The target is uroporphyrin-III C-methyltransferase from the Terrabacteria group.

Target sequence: MTTIKLARIYTQVGDQGGYRILVDRLWPRGISKANAHLDWWCKEVAPSPDLRKWFNHTAEKYPGFVARYQAELAANPAYQELKARVQAQLSVQDVILLFGAKDERHNQAVVLKACLVRDLGLPTSTTAG

Starting nanobody binder, numbered sequentially along its chain: QVQLVESGGGLVQAGGSLRLSCAASERIFSNAVMGWFRQAPGKEREFVAAILWKVGFPDYADSVKGRFTISRDNNKNTISLQMNSLKPEDTAVYYCAAGPRPRGYRHEEFYDHWGQGTQVTVSS

Predicted structure:
Amino acid sequence: MTTIKLARIYTQVGDQGGYRILVDRLWPRGISKANAHLDWWCKEVAPSPDLRKWFNHTAEKYPGFVARYQAELAANPAYQELKARVQAQLSVQDVILLFGAKDERHNQAVVLKACLVRDLGLPTSTTAG
Amino acid sequence: QVQLVESGGGLVQAGGSLRLSCAASERIFSNAVMGWFRQAPGKEREFVAAILWKVGFPDYADSVKGRFTISRDNNKNTISLQMNSLKPEDTAVYYCAAGPRPRGYRHEEFYDHWGQGTQVTVSS
Repeated sequence: MTTIKLARIYTQVGDQGGYRILVDRLWPRGISKANAHLDWWCKEVAPSPDLRKWFNHTAEKYPGFVARYQAELAANPAYQELKARVQAQLSVQDVILLFGAKDERHNQAVVLKACLVRDLGLPTSTTAG
Repeated sequence: QVQLVESGGGLVQAGGSLRLSCAASERIFSNAVMGWFRQAPGKEREFVAAILWKVGFPDYADSVKGRFTISRDNNKNTISLQMNSLKPEDTAVYYCAAGPRPRGYRHEEFYDHWGQGTQVTVSS
């Protein structure tokens, strides 16, 4: 069973397998393209600059960030492209959404994974039967 | 050992079309990727297009997106590259390639098998 995984690009060492997609708008400082081992930099799916500035990595703002980012994704053609490619890749391998943020629980990749799981009808957990 | 044989190259006027084909000597594994690369004189070989064999999902270099279409025929064990609106800048030797994994396919080092290439020349 293939799945969508999240990983911080700064703590990932080497090629860990799976299809690797960076979902930050700006390239992460200190990482060469050769060392990133990316399959796709989907920068256009990242939160708008205004939303990112307003959020400013502030955990208390995260519920508001989720709502506003979900609204952006609903109108963003890049999200449709992300969905199509993720669905195709999940047919053959895991997909790794990479992000740079230090807060691994309050970032855009968490929101994207939730949206993709919902929109692609993916299992959220194994349920005893 | 997989052998890849390209066909369909030739000379064409700018604005014209060509269709390349690539036949594989053995069955392509479901998680494999097949693709096209090209090399113009004096330049490095560059990615053109790839297709995820299992589901037929394509990917393209920005320079050819909207003009070229990659497709695969599972029964004939082939891929094709339909090249429309050709430009003199598309002049190159085109290589078919196959790799065992559905990632890294924009980079030539991840492909294990290569054809000998077919020349495409676009005159102005």

Every structure and binding effect described here is a computational prediction, not a measurement.

## Step 1: P102H/R103S

The predicted interaction of the P102H/R103S variant loses a great deal of strength against the starting design. In the binder's CDR3 loop, Pro102 rests on target Val92 and Gln93, while Arg103 forms salt bridges with target Asp15 and Asp39. Histidine frees a backbone that proline constrains, and serine is short and uncharged. Either could explain why the variant has no reliable placement on the target. The starting sequence remains the working design.

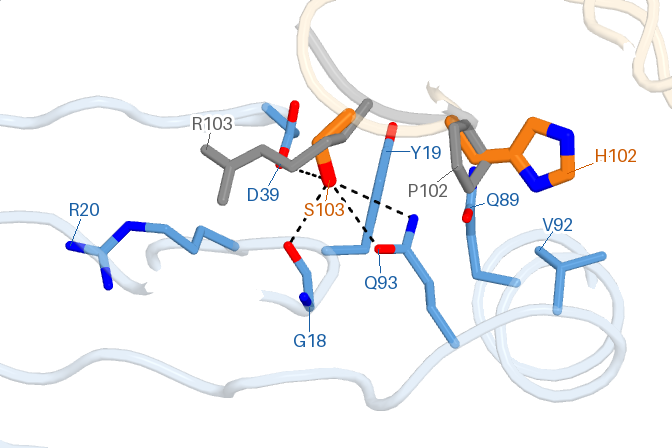
P102H/R103S near target Asp39, Val92 and Gln93, with old side chains gray, new ones orange and target residues blue. The close-ups each come from a single predicted structure, whose polar contacts are dashed; the discussion ignores those that don't recur across predictions.

## Step 2: I28T/H107Y

With I28T/H107Y, the binder is predicted to hold the target more firmly. His107 in CDR3 makes no lasting contact, but Tyr107 hydrogen-bonds to the backbone of target Lys33, His37 and Leu38 and lies against Ala34, His37 and Leu38. Nearby, binder Arg106 and Glu109 gain hydrogen bonds to target Asp39 and His37, respectively, although some contacts with target Ala88, Ser91 and Val92 are lost.

Binder position 28, in CDR1, has no stable contact as either residue. The tyrosine, with its longer reach and its hydroxyl, is therefore the likelier cause, though it is not tested alone. Both substitutions enter the working design.

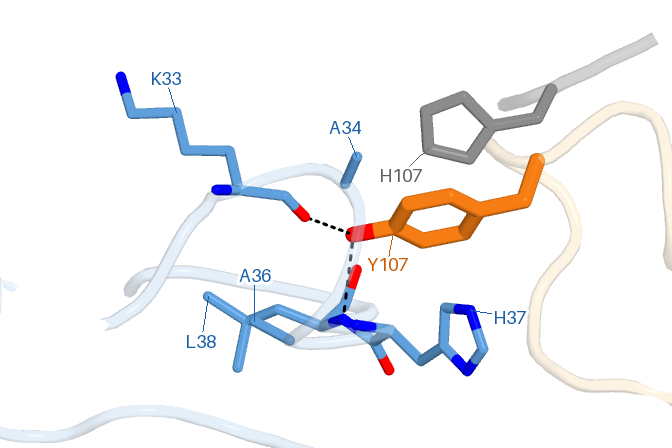
H107Y beside target Lys33, Ala34, His37 and Leu38.

## Step 3: P102S/R103E/Y107F

Computed binding affinity following P102S/R103E/Y107F turns out far lower. Phenylalanine keeps the ring of binder Tyr107 but lacks the hydroxyl for bonding to the target backbone. Glutamate at 103 would bring a negative charge toward target Asp39, and serine gives up the proline ring that meets target Val92 and Gln93. No dependable complex emerges to separate these possible costs, and the working design stands.

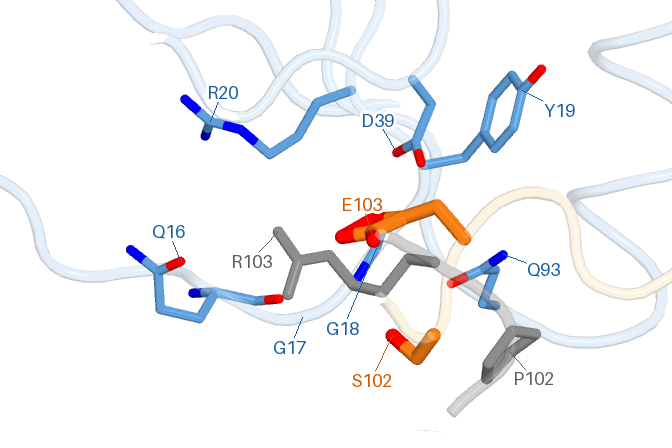
R103E and P102S near target Gly18, Arg20, Asp39 and Gln93.

## Step 4: V55L/E109R

V55L/E109R renders the binder much less potent in predicted binding. Val55 in CDR2 only grazes target Ala88, Ser91 and Val92, while Glu109 in CDR3 hydrogen-bonds to target His37. Arginine reverses the charge at 109 and may forfeit that bond, and leucine may have the wrong shape for the target helix. The variant's position is too uncertain to confirm either idea, and neither substitution is kept.

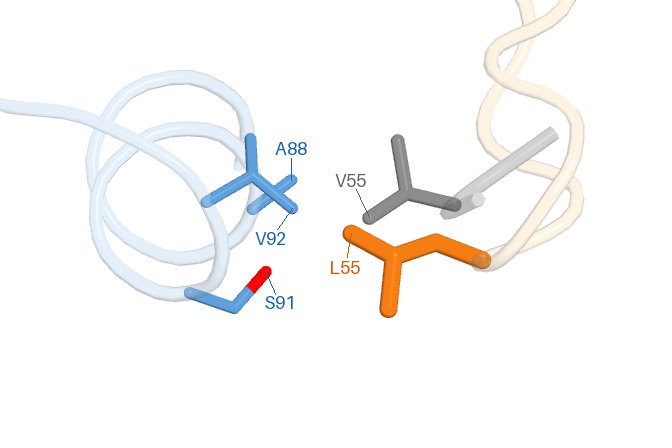
V55L facing target Ala88, Ser91 and Val92.

## Step 5: D59E/R106D/Y107W

The predicted binding verdict on D59E/R106D/Y107W is a sharp worsening. In the working design, Asp59 of CDR2 forms a salt bridge with target Arg85, and Arg106 bonds to the backbone of target Asp39. Glutamate keeps the charge at 59 but alters its reach, while aspartate at 106 could repel target Asp39. Tryptophan is bulkier than binder Tyr107 and lacks its hydroxyl. These remain inferences, since no clear binding mode is found, and the variant is dropped.

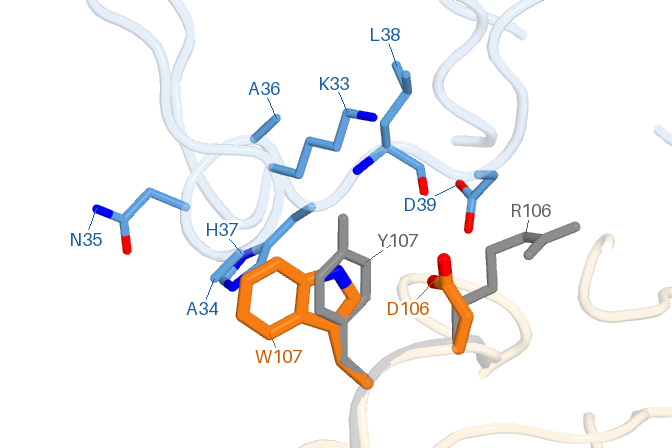
Y107W and R106D laid onto the earlier design's pose, near target Lys33, His37, Leu38 and Asp39.

## Step 6: R103N/F110E

The R103N/F110E variant is predicted to bind about as well as the working design. Like arginine, Asn103 sits against target Gly18 and hydrogen-bonds to its backbone. It gives up contact with target Asp39, but also removes a positive charge from beside target Arg20. Glu110 preserves phenylalanine's contact with target His37 and adds a hydrogen bond to it, while binder Glu109 loses its own.

Gains and losses may cancel here. Neither Arg103 nor Phe110 is indispensable in this pairing, but the working design retains both.

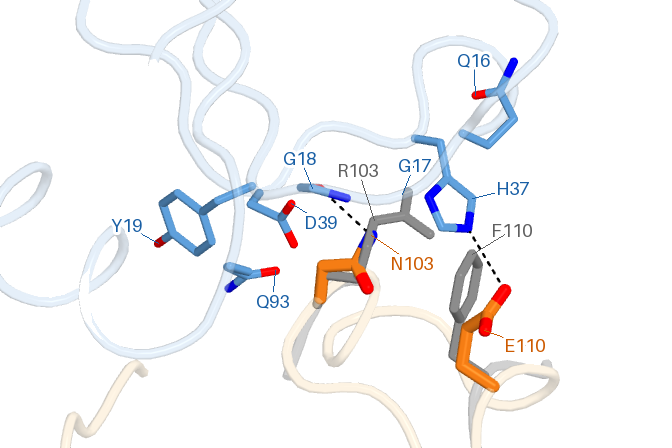
R103N/F110E with target Gly18, His37 and Asp39.

## Step 7: K54R/G104S/E109Q

The modelled interaction of the K54R/G104S/E109Q variant loses much of the working design's strength. Binder Lys54, in CDR2, leans on target Val92, Gly104 bonds through its backbone to target Asp39, and Glu109 bonds to target His37. The substitutions look mild, yet the variant cannot be placed with confidence and is set aside. Glycine allows backbone angles that other residues disfavor, so even serine might distort CDR3, although the other changes may contribute.

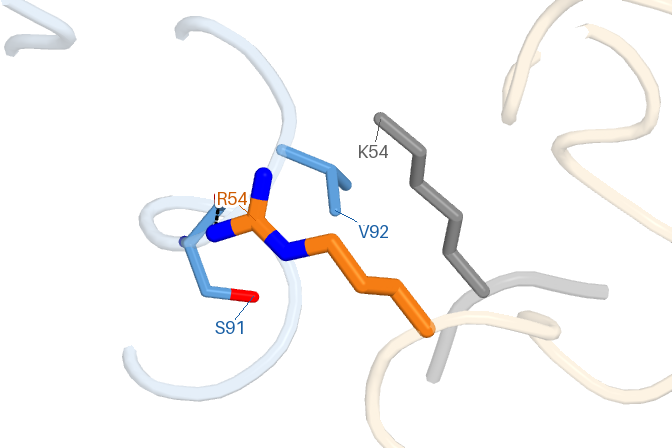
K54R beside target Ser91 and Val92.

## Step 8: P102Y/Y105Q

With P102Y/Y105Q, the binder is expected to hold the target far less firmly. Tyr105 in CDR3 both lies against target Tyr19 and hydrogen-bonds to it. Glutamine can form hydrogen bonds but offers no aromatic face. At binder position 102, tyrosine puts a large side chain where compact proline meets target Val92 and Gln93. The new contacts cannot be reliably modelled, and both substitutions are discarded.

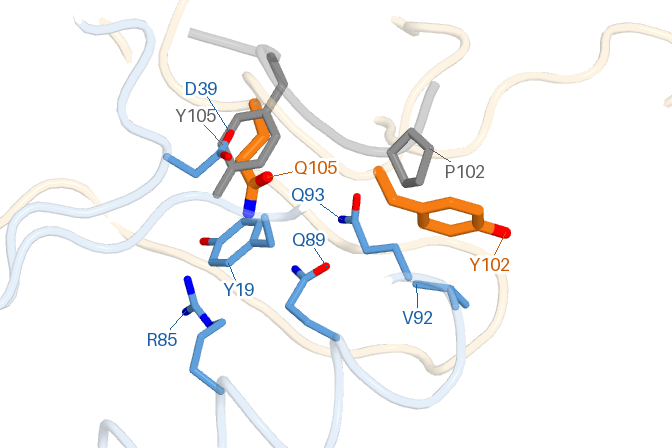
P102Y/Y105Q near target Tyr19, Val92 and Gln93.

## Step 9: L52F/Y105I

Predicted affinity following L52F/Y105I turns out much lower. Leu52 in CDR2 only brushes target Gln89, whereas Phe52 settles against both Gln89 and Tyr19. Binder Ile105, however, loses tyrosine's hydrogen bond and packing with target Tyr19 and merely skims Asp39. Binder Arg103 also stops packing against target Gly18. The added contact at 52 apparently cannot replace what Tyr105 supplies, though Phe52 may itself disturb the fit. The working design is unchanged.

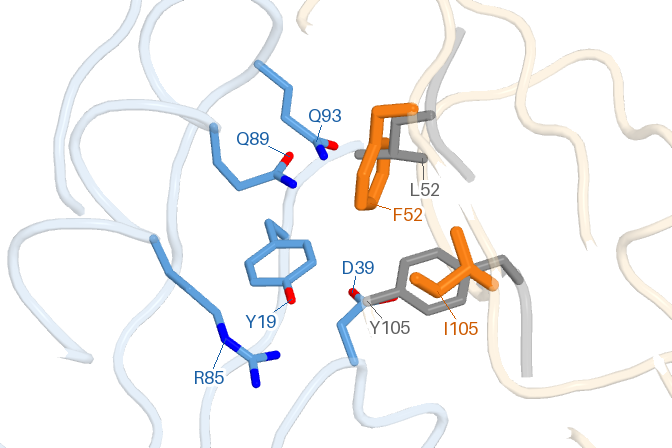
L52F/Y105I around target Tyr19, Asp39 and Gln89.

## Step 10: R103T/Y107V

R103T/Y107V is predicted to render the binder far less potent at binding the target. Valine has neither the reach nor the hydroxyl with which Tyr107 engages target Lys33, His37 and Leu38. Threonine may lose arginine's contacts with target Gly18 and Asp39. Since position 103 accepts asparagine in step 6, suspicion falls more on Y107V, but branched threonine need not behave like asparagine. The variant finds no settled arrangement and is not kept.

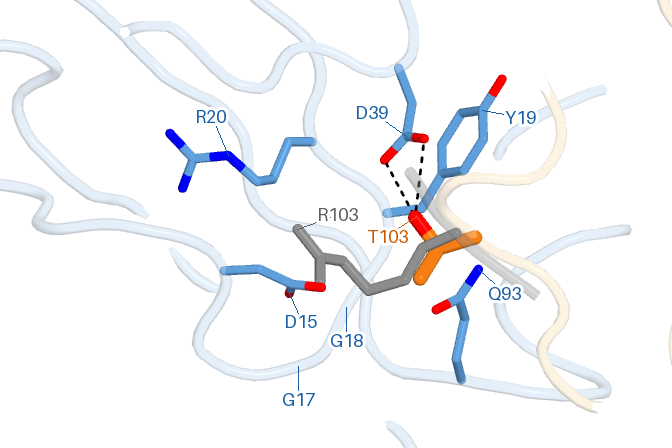
R103T near target Gly18, Arg20 and Asp39.

## Step 11: L52V/V55I/F57L

The predicted binding verdict on L52V/V55I/F57L is an improvement. All of these positions lie in CDR2, facing the target helix that runs through Arg85 and Val92. Where Val55 makes only glancing contact, Ile55 fits against target Ala88 and Val92. Leu57 trades phenylalanine's contact with target Arg85 for one with Gln89, and Val52 touches Gln89 as lightly as leucine does. Binder Arg103 also gains contact with target Tyr19.

Isoleucine extends valine while keeping its branch near the backbone, which may suit this nonpolar patch better than the leucine of step 4. Neither step isolates position 55, however. All three substitutions join the working design.

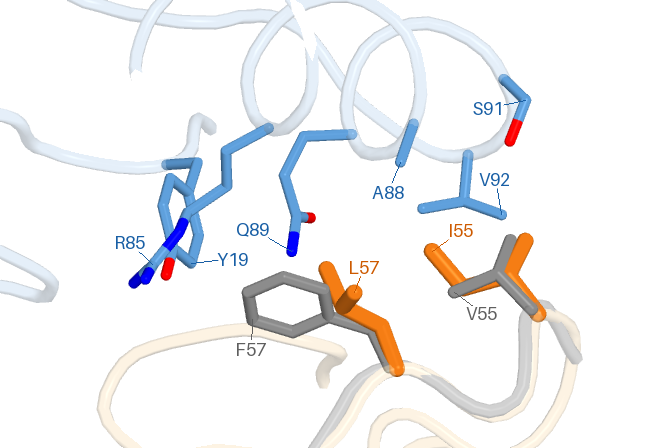
V55I and F57L against target Arg85, Ala88, Gln89 and Val92.

## Step 12: L57N/G104K/F110T

The L57N/G104K/F110T variant is a far weaker predicted binder than the working design. Asparagine puts a polar group where Leu57 meets target Gln89, and threonine shrinks the surface that Phe110 offers target His37. Lysine at 104 might seem a good partner for target Asp39, but the existing bond uses the glycine backbone, which a long side chain could displace. No trustworthy structure results, and the variant is dropped.

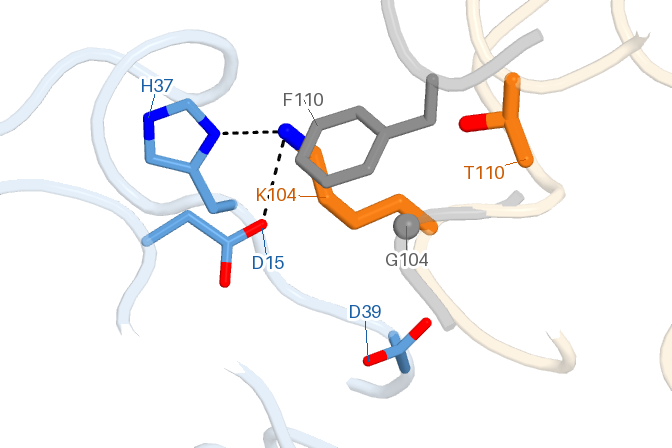
G104K and F110T near target Asp15, His37 and Asp39.

## Step 13: R101S/G104L/R106Q

The computed interaction of the R101S/G104L/R106Q variant falls steeply in strength. Serine removes the charge that binder Arg101, in CDR3, pairs with target Asp15. Leucine may crowd the approach of the binder backbone at 104 to target Asp39. Binder Arg106 now only brushes target Leu38 and Asp39, so its replacement perhaps matters less. The variant's own contacts are unresolved, and the working design stays.

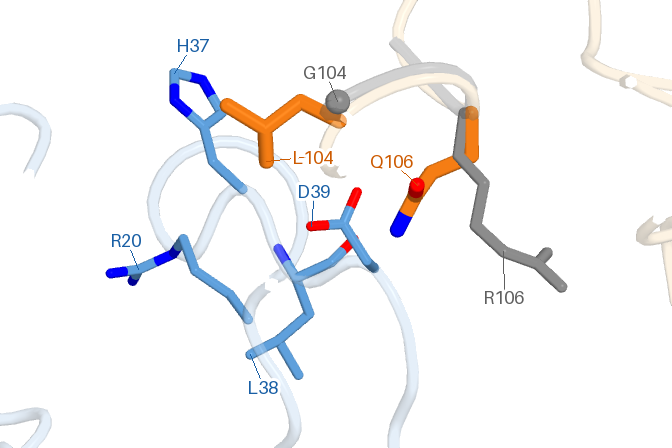
G104L and R106Q laid onto the earlier design's pose, beside target Arg20, Leu38 and Asp39.

## Step 14: D59L/E109T/F110M

With D59L/E109T/F110M, the binder is modelled as holding the target much less firmly. Leucine cannot reproduce the salt bridge from binder Asp59 to target Arg85. The other substitutions alter side chains that meet target His37 and, unlike step 6, leave no glutamate at either position. Separate parts of the interface may thus suffer together. The variant has no convincing bound orientation and is not carried forward.

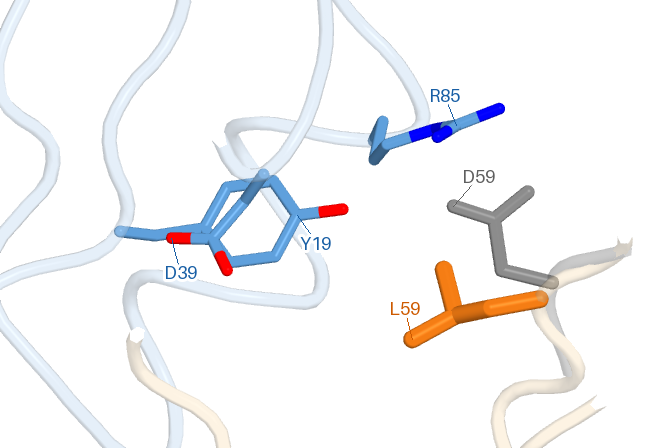
D59L laid onto the earlier design's pose, with target Tyr19, Asp39 and Arg85.

## Step 15: L57M/Y105K

Expected affinity following L57M/Y105K turns out far lower. Methionine remains nonpolar where binder Leu57 meets target Gln89, whereas lysine replaces the ring lying on target Tyr19 with a flexible, charged chain. Steps 8 and 9 also point toward the loss of Tyr105, though without a well-defined complex a cost from methionine cannot be excluded. Neither substitution is adopted.

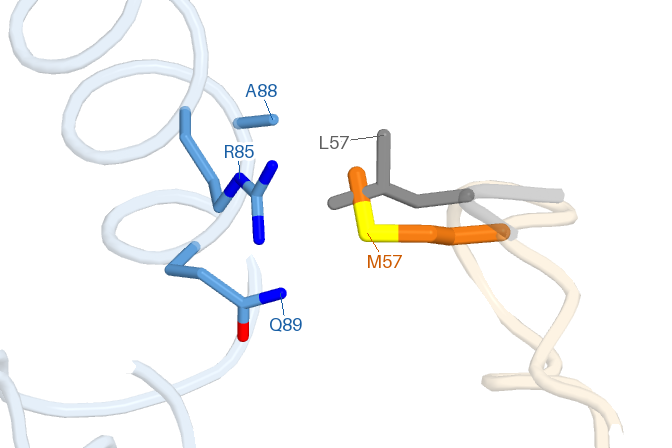
L57M beside target Arg85, Ala88 and Gln89.

## Step 16: R103W/Y105H/R106L

R103W/Y105H/R106L renders the binder much less potent in computed binding. In the working design, Arg103 bonds to the backbone of target Gly18 and His37 and forms a salt bridge with Asp39, a network that bulky, neutral tryptophan is unlikely to match. Histidine at 105 is aromatic but may fall short of target Tyr19, and Leu106 removes a positive charge near target Asp39. The variant's placement is uncertain, and the working design is retained.

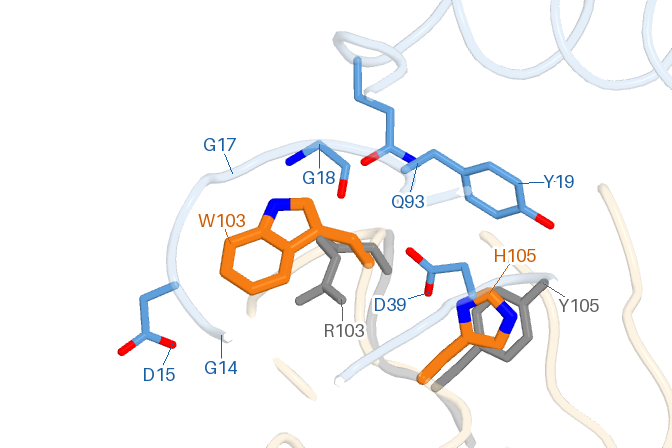
R103W and Y105H near target Gly18, Tyr19 and Asp39.

## The resulting design

The best design overall comes from step 11. It carries I28T/L52V/V55I/F57L/H107Y, has a confidently modelled interface, and is predicted to bind far more strongly than the starting nanobody.

Final sequence: QVQLVESGGGLVQAGGSLRLSCAASERTFSNAVMGWFRQAPGKEREFVAAIVWKIGLPDYADSVKGRFTISRDNNKNTISLQMNSLKPEDTAVYYCAAGPRPRGYRYEEFYDHWGQGTQVTVSS

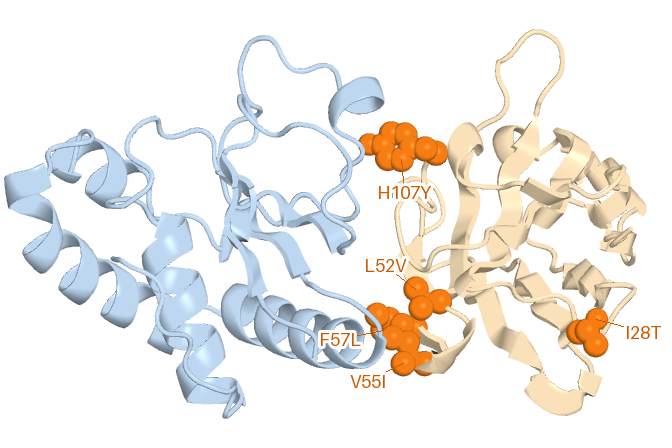
The whole final complex, with the target pale blue, the binder pale orange and side chains that differ from the start as orange spheres.

## What this target wants from a binder

In CDR3, the predictions favor tyrosine at 107, reaching the target backbone at Lys33, His37 and Leu38, and tyrosine at 105, against target Tyr19. Binder Pro102 and Gly104 appear to shape the loop for backbone hydrogen bonds, and Arg101 complements target Asp15. Position 103 suits a polar residue that bonds to target Gly18, either arginine or, alongside F110E, asparagine. Target His37 is served by packing from position 110 and a glutamate at 109 or 110.

In CDR2, the predictions favor the aliphatic set Val52, Ile55 and Leu57 along the target helix, with Asp59 opposite target Arg85. They disfavor variants that replace either tyrosine, add a side chain at 104, remove Pro102 or bring acidic residues toward target Asp39. Because every step combines substitutions, these preferences for individual positions remain inferences.